The target is a bacterial STAS domain-containing protein.

Target sequence: MSIAISQLGDTVILGVGEQLVVSNRHELKQAFLDALEQGKRKFRIDFQNTTGLDSSGLGVLVSLSKRLREQGGELRLVHLNEDLRTLFSLTKLDTLFQIDEGDGGGAARPAPRAPRSPVRGSDQAEPLA

Starting minibinder sequence: SKERERLKRELGEEIKRDIRRYARKNPGSPLYRLAKSILEDVLPKNLEVIFDHYMKKKRKKNQ

Predicted structure:
């Protein structure tokens, strides 16, 4: 599985496919380093259809974030599925990356004014281990 | 400072509790292995950076 490389304006888009794991993380890192050497400083990592992420893949993402901070660049993670976004939020990893939907859900985002569907409403106690 | 180190430890323990709860509730989740890996590897190696960004993000939000 290979990393898809494209560009939108001055932003490099790196598509990871179905998974970002030990077997392909070096491809992502190499594509990033090549673009960085070409002077690119704005990156989006596209997780469209990505369901697999292991610690090796996550470690690469952290390394890219650190490298771009040193170079004055920008890293965005786009199209993370709901499960991945939840895990990143629980772990505070969402503080290391700009995470957004990209263009996938602009008008469809529920307005905060409407109450959520009451699938569990306000009746839950704090979950505890 | 002493307060900084305490807040960092408290953040780390909060994250660990949340990860453990998630893993227990979702053993069949595709994220189960990742949650365990974060707990055992990523979080210990990166807590300082996570804490620094978390505190900076909080300060910017409060401005």
């Amino acid at each position: 599985m290979s990393i898809a490389i494209s560009q939108l304006g001055d932003t490099v888009i790196l598509g990871v496919g179905e998974q970002l794991v030990v077997s392909n993380r070096h491809e992502l890192k190499q594509a990033f380093l090549d673009a960085l050497e070409q002077g690119k400083r704005k990156f989006r990592i596209d997780f469209q259809n990505t369901t697999g992420l292991d610690s090796s893949g996550l470690g690469v993402l952290v390394s890219l974030s650190k490298r771009l901070r040193e170079q004055g660049g920008e890293l965005r993670l786009v199209h993370l599925n709901e499960d991945l976004r939840t895990l990143f939020s629980l772990t505070k990893l969402d503080t290391l990356f700009q995470i957004d939907e990209g263009d996938g859900g602009g008008a469809a985002r529920p307005a905060p004014r409407a109450p959520r569907s009451p699938v569990r409403g306000s009746d839950q106690a704090e979950p505890l281990a | 400072s002493k307060e900084r180190e305490r807040l960092k430890r408290e953040l780390g323990e909060e994250i660990k509790r949340d990860i453990r709860r998630y893993a227990r509730k979702n053993p069949g989740s595709p994220l189960y292995r990742l949650a365990k890996s974060i707990l055992e590897d990523v979080l210990p190696k990166n807590l300082e950076v996570i804490f620094d960004h978390y505190m900076k993000k909080k300060r910017k939000k409060n401005q």

All structures and binding effects described here are computed predictions, not measurements.

The first mutant is R24K, in the binder's first helix, where Arg24 makes no lasting contact with the target. The binder carrying R24K is predicted to match the running best, here the starting design, in binding. Lys24 also stays clear of the target, so trading one positive side chain for another probably matters little. Elsewhere, binder Val49 picks up target Leu96. The mutation is not kept.

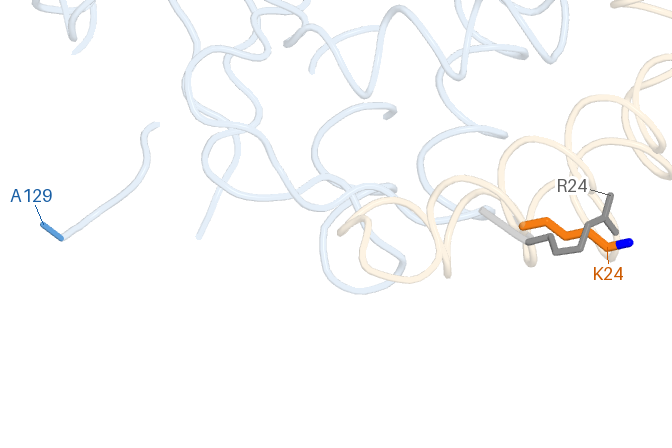
R24K near target Ala129, with the old side chain in gray, the new one in orange and the target in blue. These views use one predicted model apiece and draw its polar contacts as dashes; the discussion ignores those that don't recur across predictions.

R21Y puts an aromatic ring in place of Arg21, another helix 1 residue without a steady target partner. In terms of predicted binding, R21Y leaves the binder on par with the running best. Tyr21 finds no partner either, and the contact between binder Val49 and target Leu96 appears again without evident benefit. Arg21 stays.

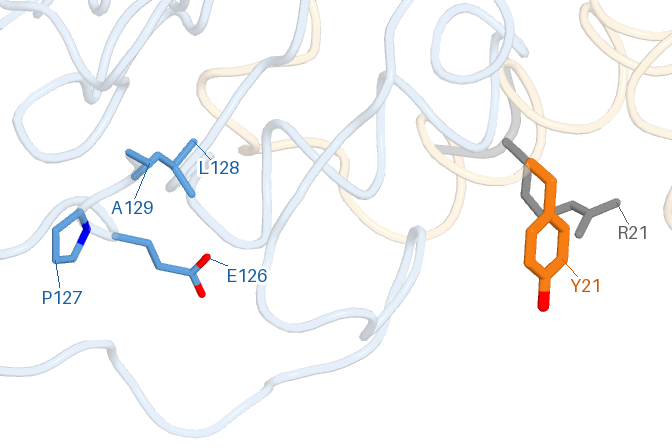
R21Y with target Glu126, Pro127, Leu128 and Ala129.

D18I makes a helix 1 position hydrophobic, where Asp18 only grazes target Leu90. In the predictions, this variant performs worse than the running best and is dropped. It cannot be placed on the target with confidence, so there are no reliable contacts to explain the loss.

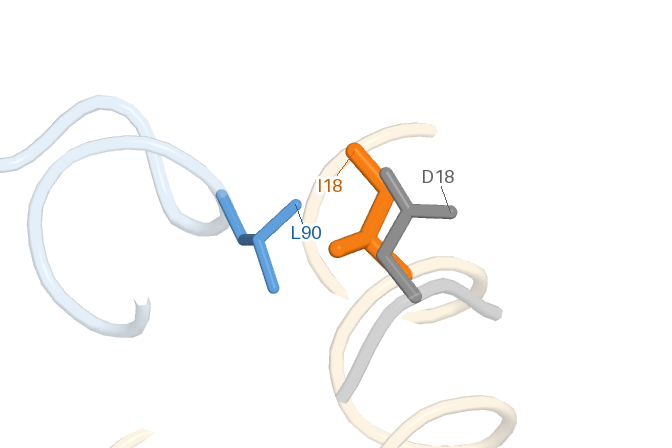
D18I beside target Leu90.

R21K returns to Arg21, which has no stable hold on the target, and preserves its charge. For this variant, the computed strength of binding persists. Lys21 remains unengaged, and binder Lys56 no longer sits near the like charge of target Arg69. With both tyrosine and lysine tolerated, position 21 seems to have little say in binding. The starting design remains the running best.

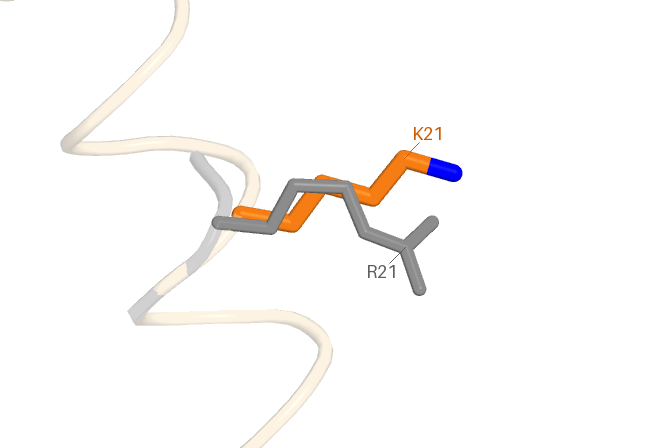
R21K, with the old binder laid onto the new pose and no target residue near enough to draw.

V42F enlarges a helix 2 residue, Val42, that rests against target Ser55 and Leu58. Carrying V42F, the binder is improved in predicted binding relative to the running best. Phe42 keeps Leu58 and reaches target Gly59, Val62 and Leu93, while binder Val49 meets target Leu96. Glycine leaves room on a helix surface, and the ring probably fills a hydrophobic hollow there that valine is too short to occupy. This mutant becomes the running best.

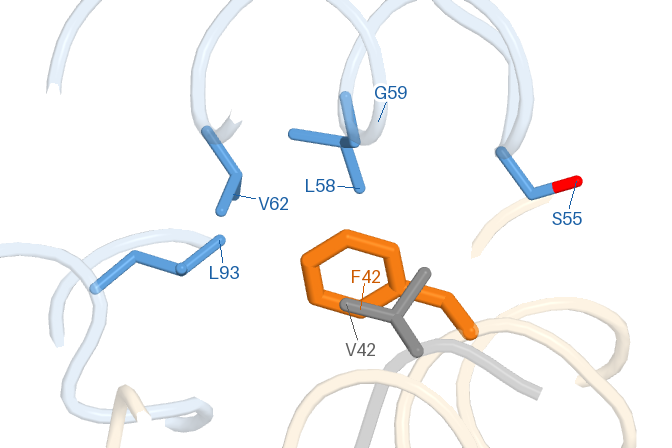
V42F among target Ser55, Leu58, Gly59, Val62 and Leu93.

K61A trims Lys61, which lies near the end of helix 2 and has no persistent target contact. The binder carrying K61A is expected to bind about as well as the running best. Ala61 is equally detached, suggesting that the interface needs neither the length nor the charge of this lysine. The mutation is set aside.

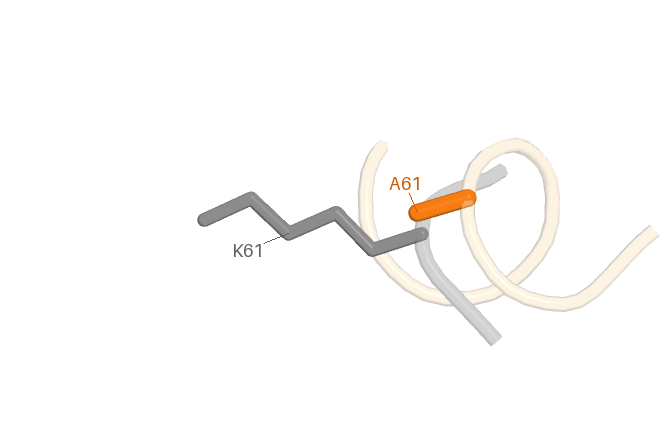
K61A, with no target residue close enough to be drawn.

D41S shortens and neutralizes Asp41, a helix 2 residue that hydrogen-bonds to target Ser55. In modelled binding, D41S puts the binder level with the running best. Ser41 merely brushes Ser55, so the lost bond appears to be worth little, as is common when water can take a partner's place. Asp41 is retained.

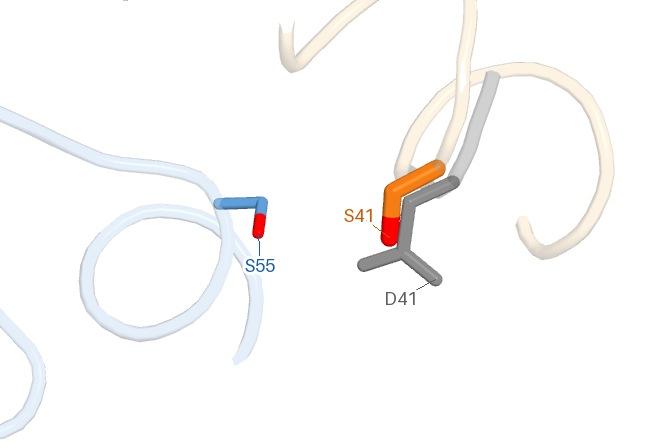
D41S next to target Ser55.

L31P falls in the loop between the binder's helices, where Leu31 lies against target Asp83 and Leu84. Against the target, this variant is predicted to perform better than the running best. Pro31 sits on target Leu87 and Leu90 instead, and the neighbouring binder Pro30 gains contact with Asp83. Proline restricts the backbone, so it may steady the loop while offering a nonpolar ring to the two leucines. L31P is carried forward with V42F.

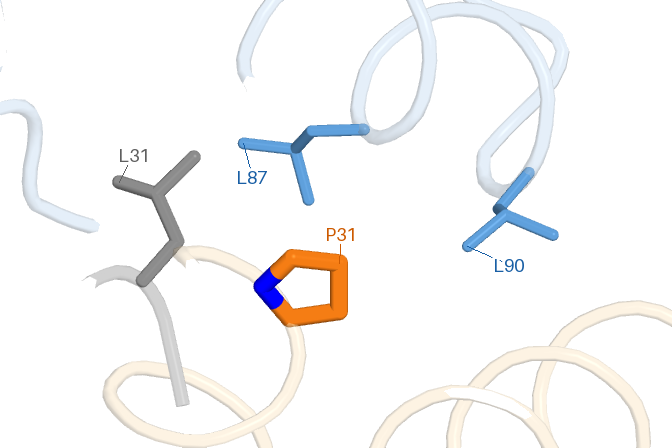
L31P with target Leu87 and Leu90, the old binder superimposed on the new pose.

F42L exchanges the ring of Phe42, now touching target Ser55, Leu58, Gly59, Val62 and Leu93, for a smaller aliphatic side chain. For this variant, the predicted strength of binding shrinks. Leu42 holds on to Leu58 alone. Elsewhere, binder Ile38 gains target Thr91, and binder Lys57 loses target Thr95. Since valine and leucine both fall short of phenylalanine, this site seems to need reach and bulk as well as hydrophobicity. Phe42 stays.

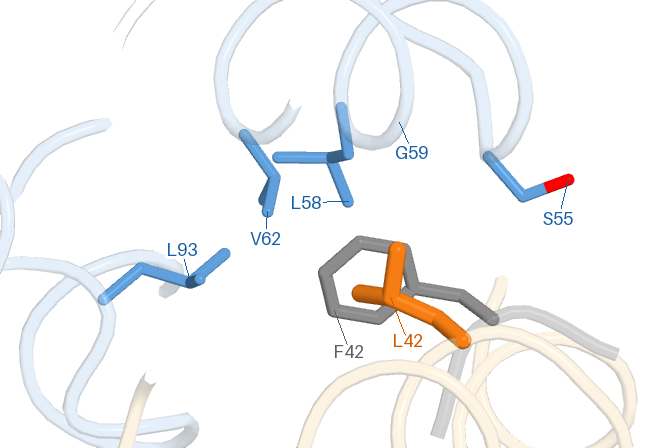
F42L facing target Ser55, Leu58, Gly59, Val62 and Leu93.

H53I replaces His53 of helix 2, which hydrogen-bonds to target Arg69 and nestles against Arg69, Thr95 and Leu96. Carrying H53I, the binder is severely impaired in computed binding relative to the running best. Ile53 still touches Arg69 and Leu96 but loses Thr95 and the hydrogen bond. Binder Val49 moves from target Leu96 to Val62, binder Ile38 gains target Thr91, and binder Lys57 bonds to the Thr95 backbone. These adjustments apparently cannot stand in for histidine's flat, polar ring, and the mutation is dropped.

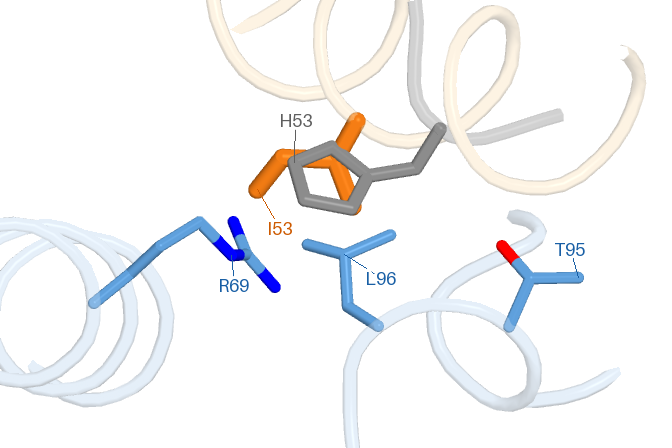
H53I with target Arg69, Thr95 and Leu96.

P30M brings a long, flexible side chain into the loop, where Pro30 contacts target Asp83 and Leu84. The binder carrying P30M is predicted to outperform the running best in binding. Met30 only skims target Leu87 and Leu90, but binder Ser29 now hydrogen-bonds to Asp83. Binder Leu34 loses target Leu53, and binder His53 loses target Thr95. Methionine's own light contacts hardly explain the gain, which may come from the loop settling differently. P30M joins the running best.

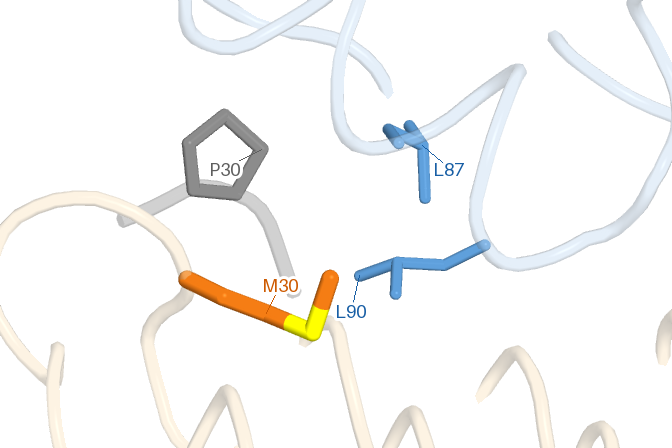
P30M near target Leu87 and Leu90, with the old binder overlaid on the new pose.

H53D places a negative charge at His53, which currently hydrogen-bonds to target Arg69 and leans on Leu96. In terms of predicted binding, H53D makes the binder inferior to the running best. Asp53 nevertheless forms a salt bridge with Arg69, hydrogen-bonds to target Thr95 and the Leu96 backbone, and stays against Leu96. Binder Lys57 also bonds to the Thr95 backbone. The contacts do not account for the decline. Perhaps stripping water from the carboxylate is costly, and aspartate, like isoleucine, lacks the ring's shape. His53 is kept.

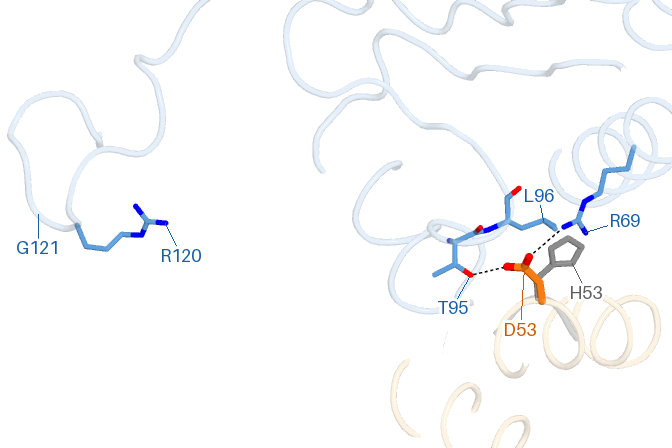
H53D with target Arg69, Thr95, Leu96, Arg120 and Gly121.

V49E introduces an acid into helix 2 at Val49, which lightly touches target Val62 and Leu96. In the predictions, this variant performs on par with the running best. Glu49 lies along target Val62, Lys66 and Leu96 and forms a salt bridge with Arg69. Binder Met30 gains target Leu53 and Leu84, and its backbone bonds to target Asp83 as binder Ser29 lets go. Binder Phe42 loses target Ser55. The added contacts may be offset by these losses or by partial burial of a charge. Val49 remains.

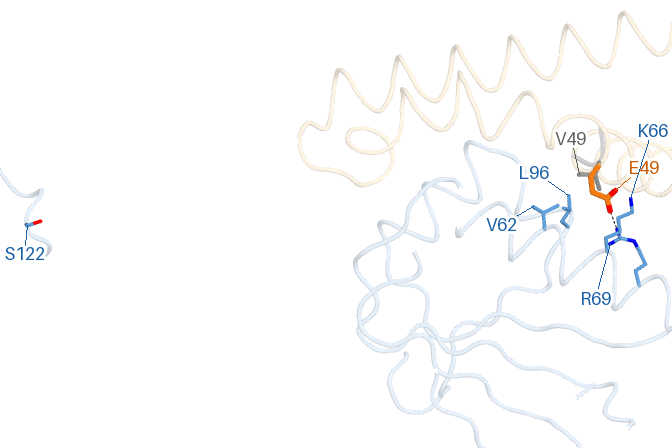
V49E among target Val62, Lys66, Arg69, Leu96 and Ser122.

H53L substitutes leucine for His53, the binder residue bonded to target Arg69 and resting on Leu96. For this variant, the modelled strength of binding falls. Leu53 touches both residues without the hydrogen bond, and the binder shifts on the target. Binder Val49 and Tyr54 gain target Val62 and Thr95 respectively, while binder Ile50 loses target Lys92. Taken with isoleucine and aspartate, this suggests that the site prefers histidine's combination of ring shape and hydrogen bonding. The running best is unchanged.

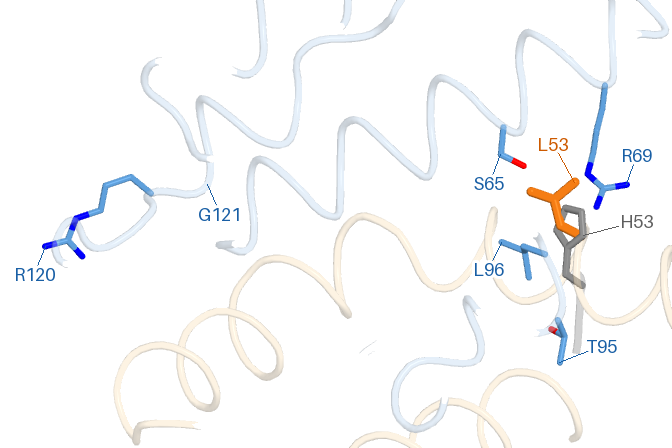
H53L with nearby target residues including Ser65, Arg69, Thr95 and Leu96.

D18P puts proline within helix 1, where Asp18 makes only glancing contact with target Leu90. Carrying D18P, the binder is expected to bind far more weakly than the running best. Pro18 does settle against Leu90, while binder Phe42 loses target Ser55. Isoleucine also fares poorly here, so aspartate may help in a way the target contacts do not show, and proline probably adds a penalty by disrupting the helix's backbone hydrogen bonds. Asp18 stays.

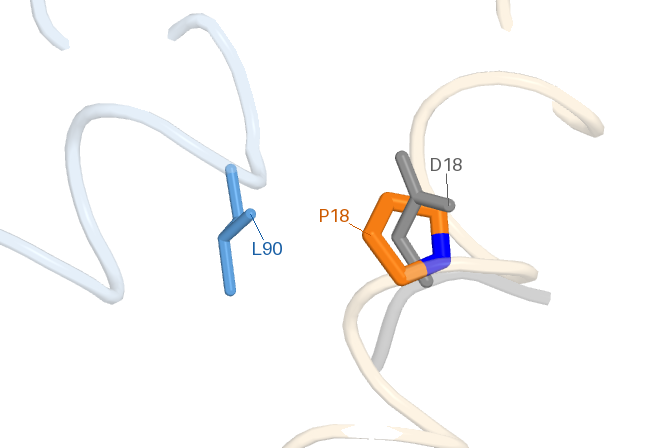
D18P beside target Leu90.

S29T adds a methyl group to Ser29, the loop residue that hydrogen-bonds to target Asp83. In computed binding, S29T leaves the binder on par with the running best. Thr29 touches Asp83 without that bond, and the pose moves. Binder Ser37 takes over the hydrogen bond to target Ser55 from binder Asp41, and Phe42 also parts from Ser55. These polar contacts appear to be exchangeable at little cost. The mutation is not carried forward.

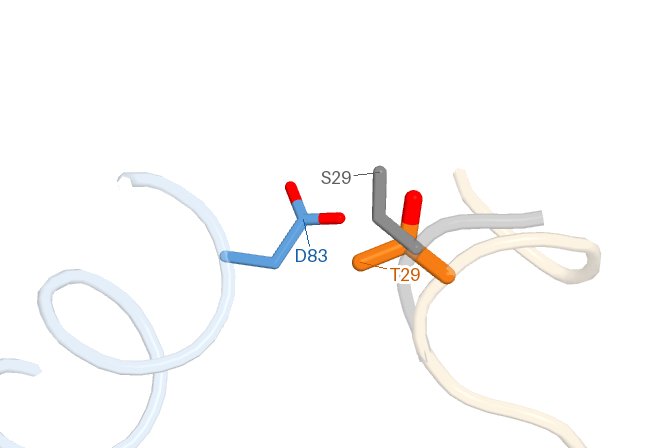
S29T next to target Asp83.

The best design overall carries P30M+L31P+V42F. It is predicted to bind far better than the start, and its interface is modelled with confidence.

Its sequence: SKERERLKRELGEEIKRDIRRYARKNPGSMPYRLAKSILEDFLPKNLEVIFDHYMKKKRKKNQ

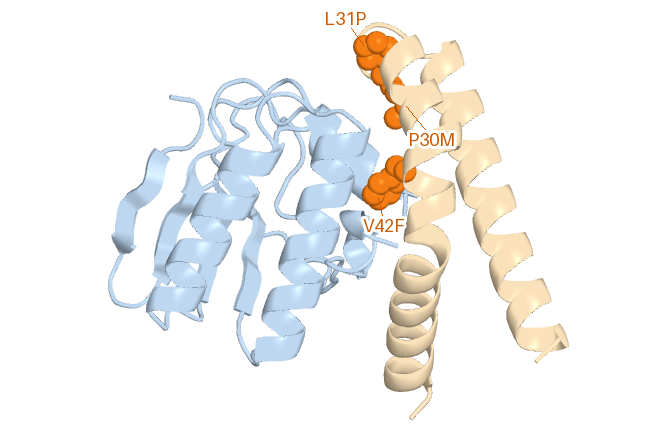
The whole final complex, with the target in pale blue, the binder in pale orange and the side chains of P30M+L31P+V42F as orange spheres.

For this target, the predictions favor a binder that covers a leucine-rich surface with nonpolar side chains. Binder position 42 does best with a large aromatic ring, phenylalanine spanning target Leu58, Gly59, Val62 and Leu93. Around it, binder Ile38 meets target Leu58 and Leu87, Ile50 meets Lys92 and Leu93, Ile15 meets Thr91 and Lys92, and Tyr22 meets Thr86 and Leu90. Target Lys92 also touches binder Leu11 and Tyr54 and forms a salt bridge with binder Glu14. No mutant tests these surrounding positions, so their importance is inferred from structure alone.

The predictions also favor histidine at binder position 53, between target Arg69 and Leu96, and methionine followed by proline at loop positions 30 and 31. They disfavor smaller aliphatic residues at 42, isoleucine, leucine or aspartate at 53, and isoleucine or especially proline at 18. The mutations tried at binder positions 21, 24, 29, 41, 49 and 61 make little difference, and an added salt bridge to target Arg69 is not in itself a sign of stronger predicted binding.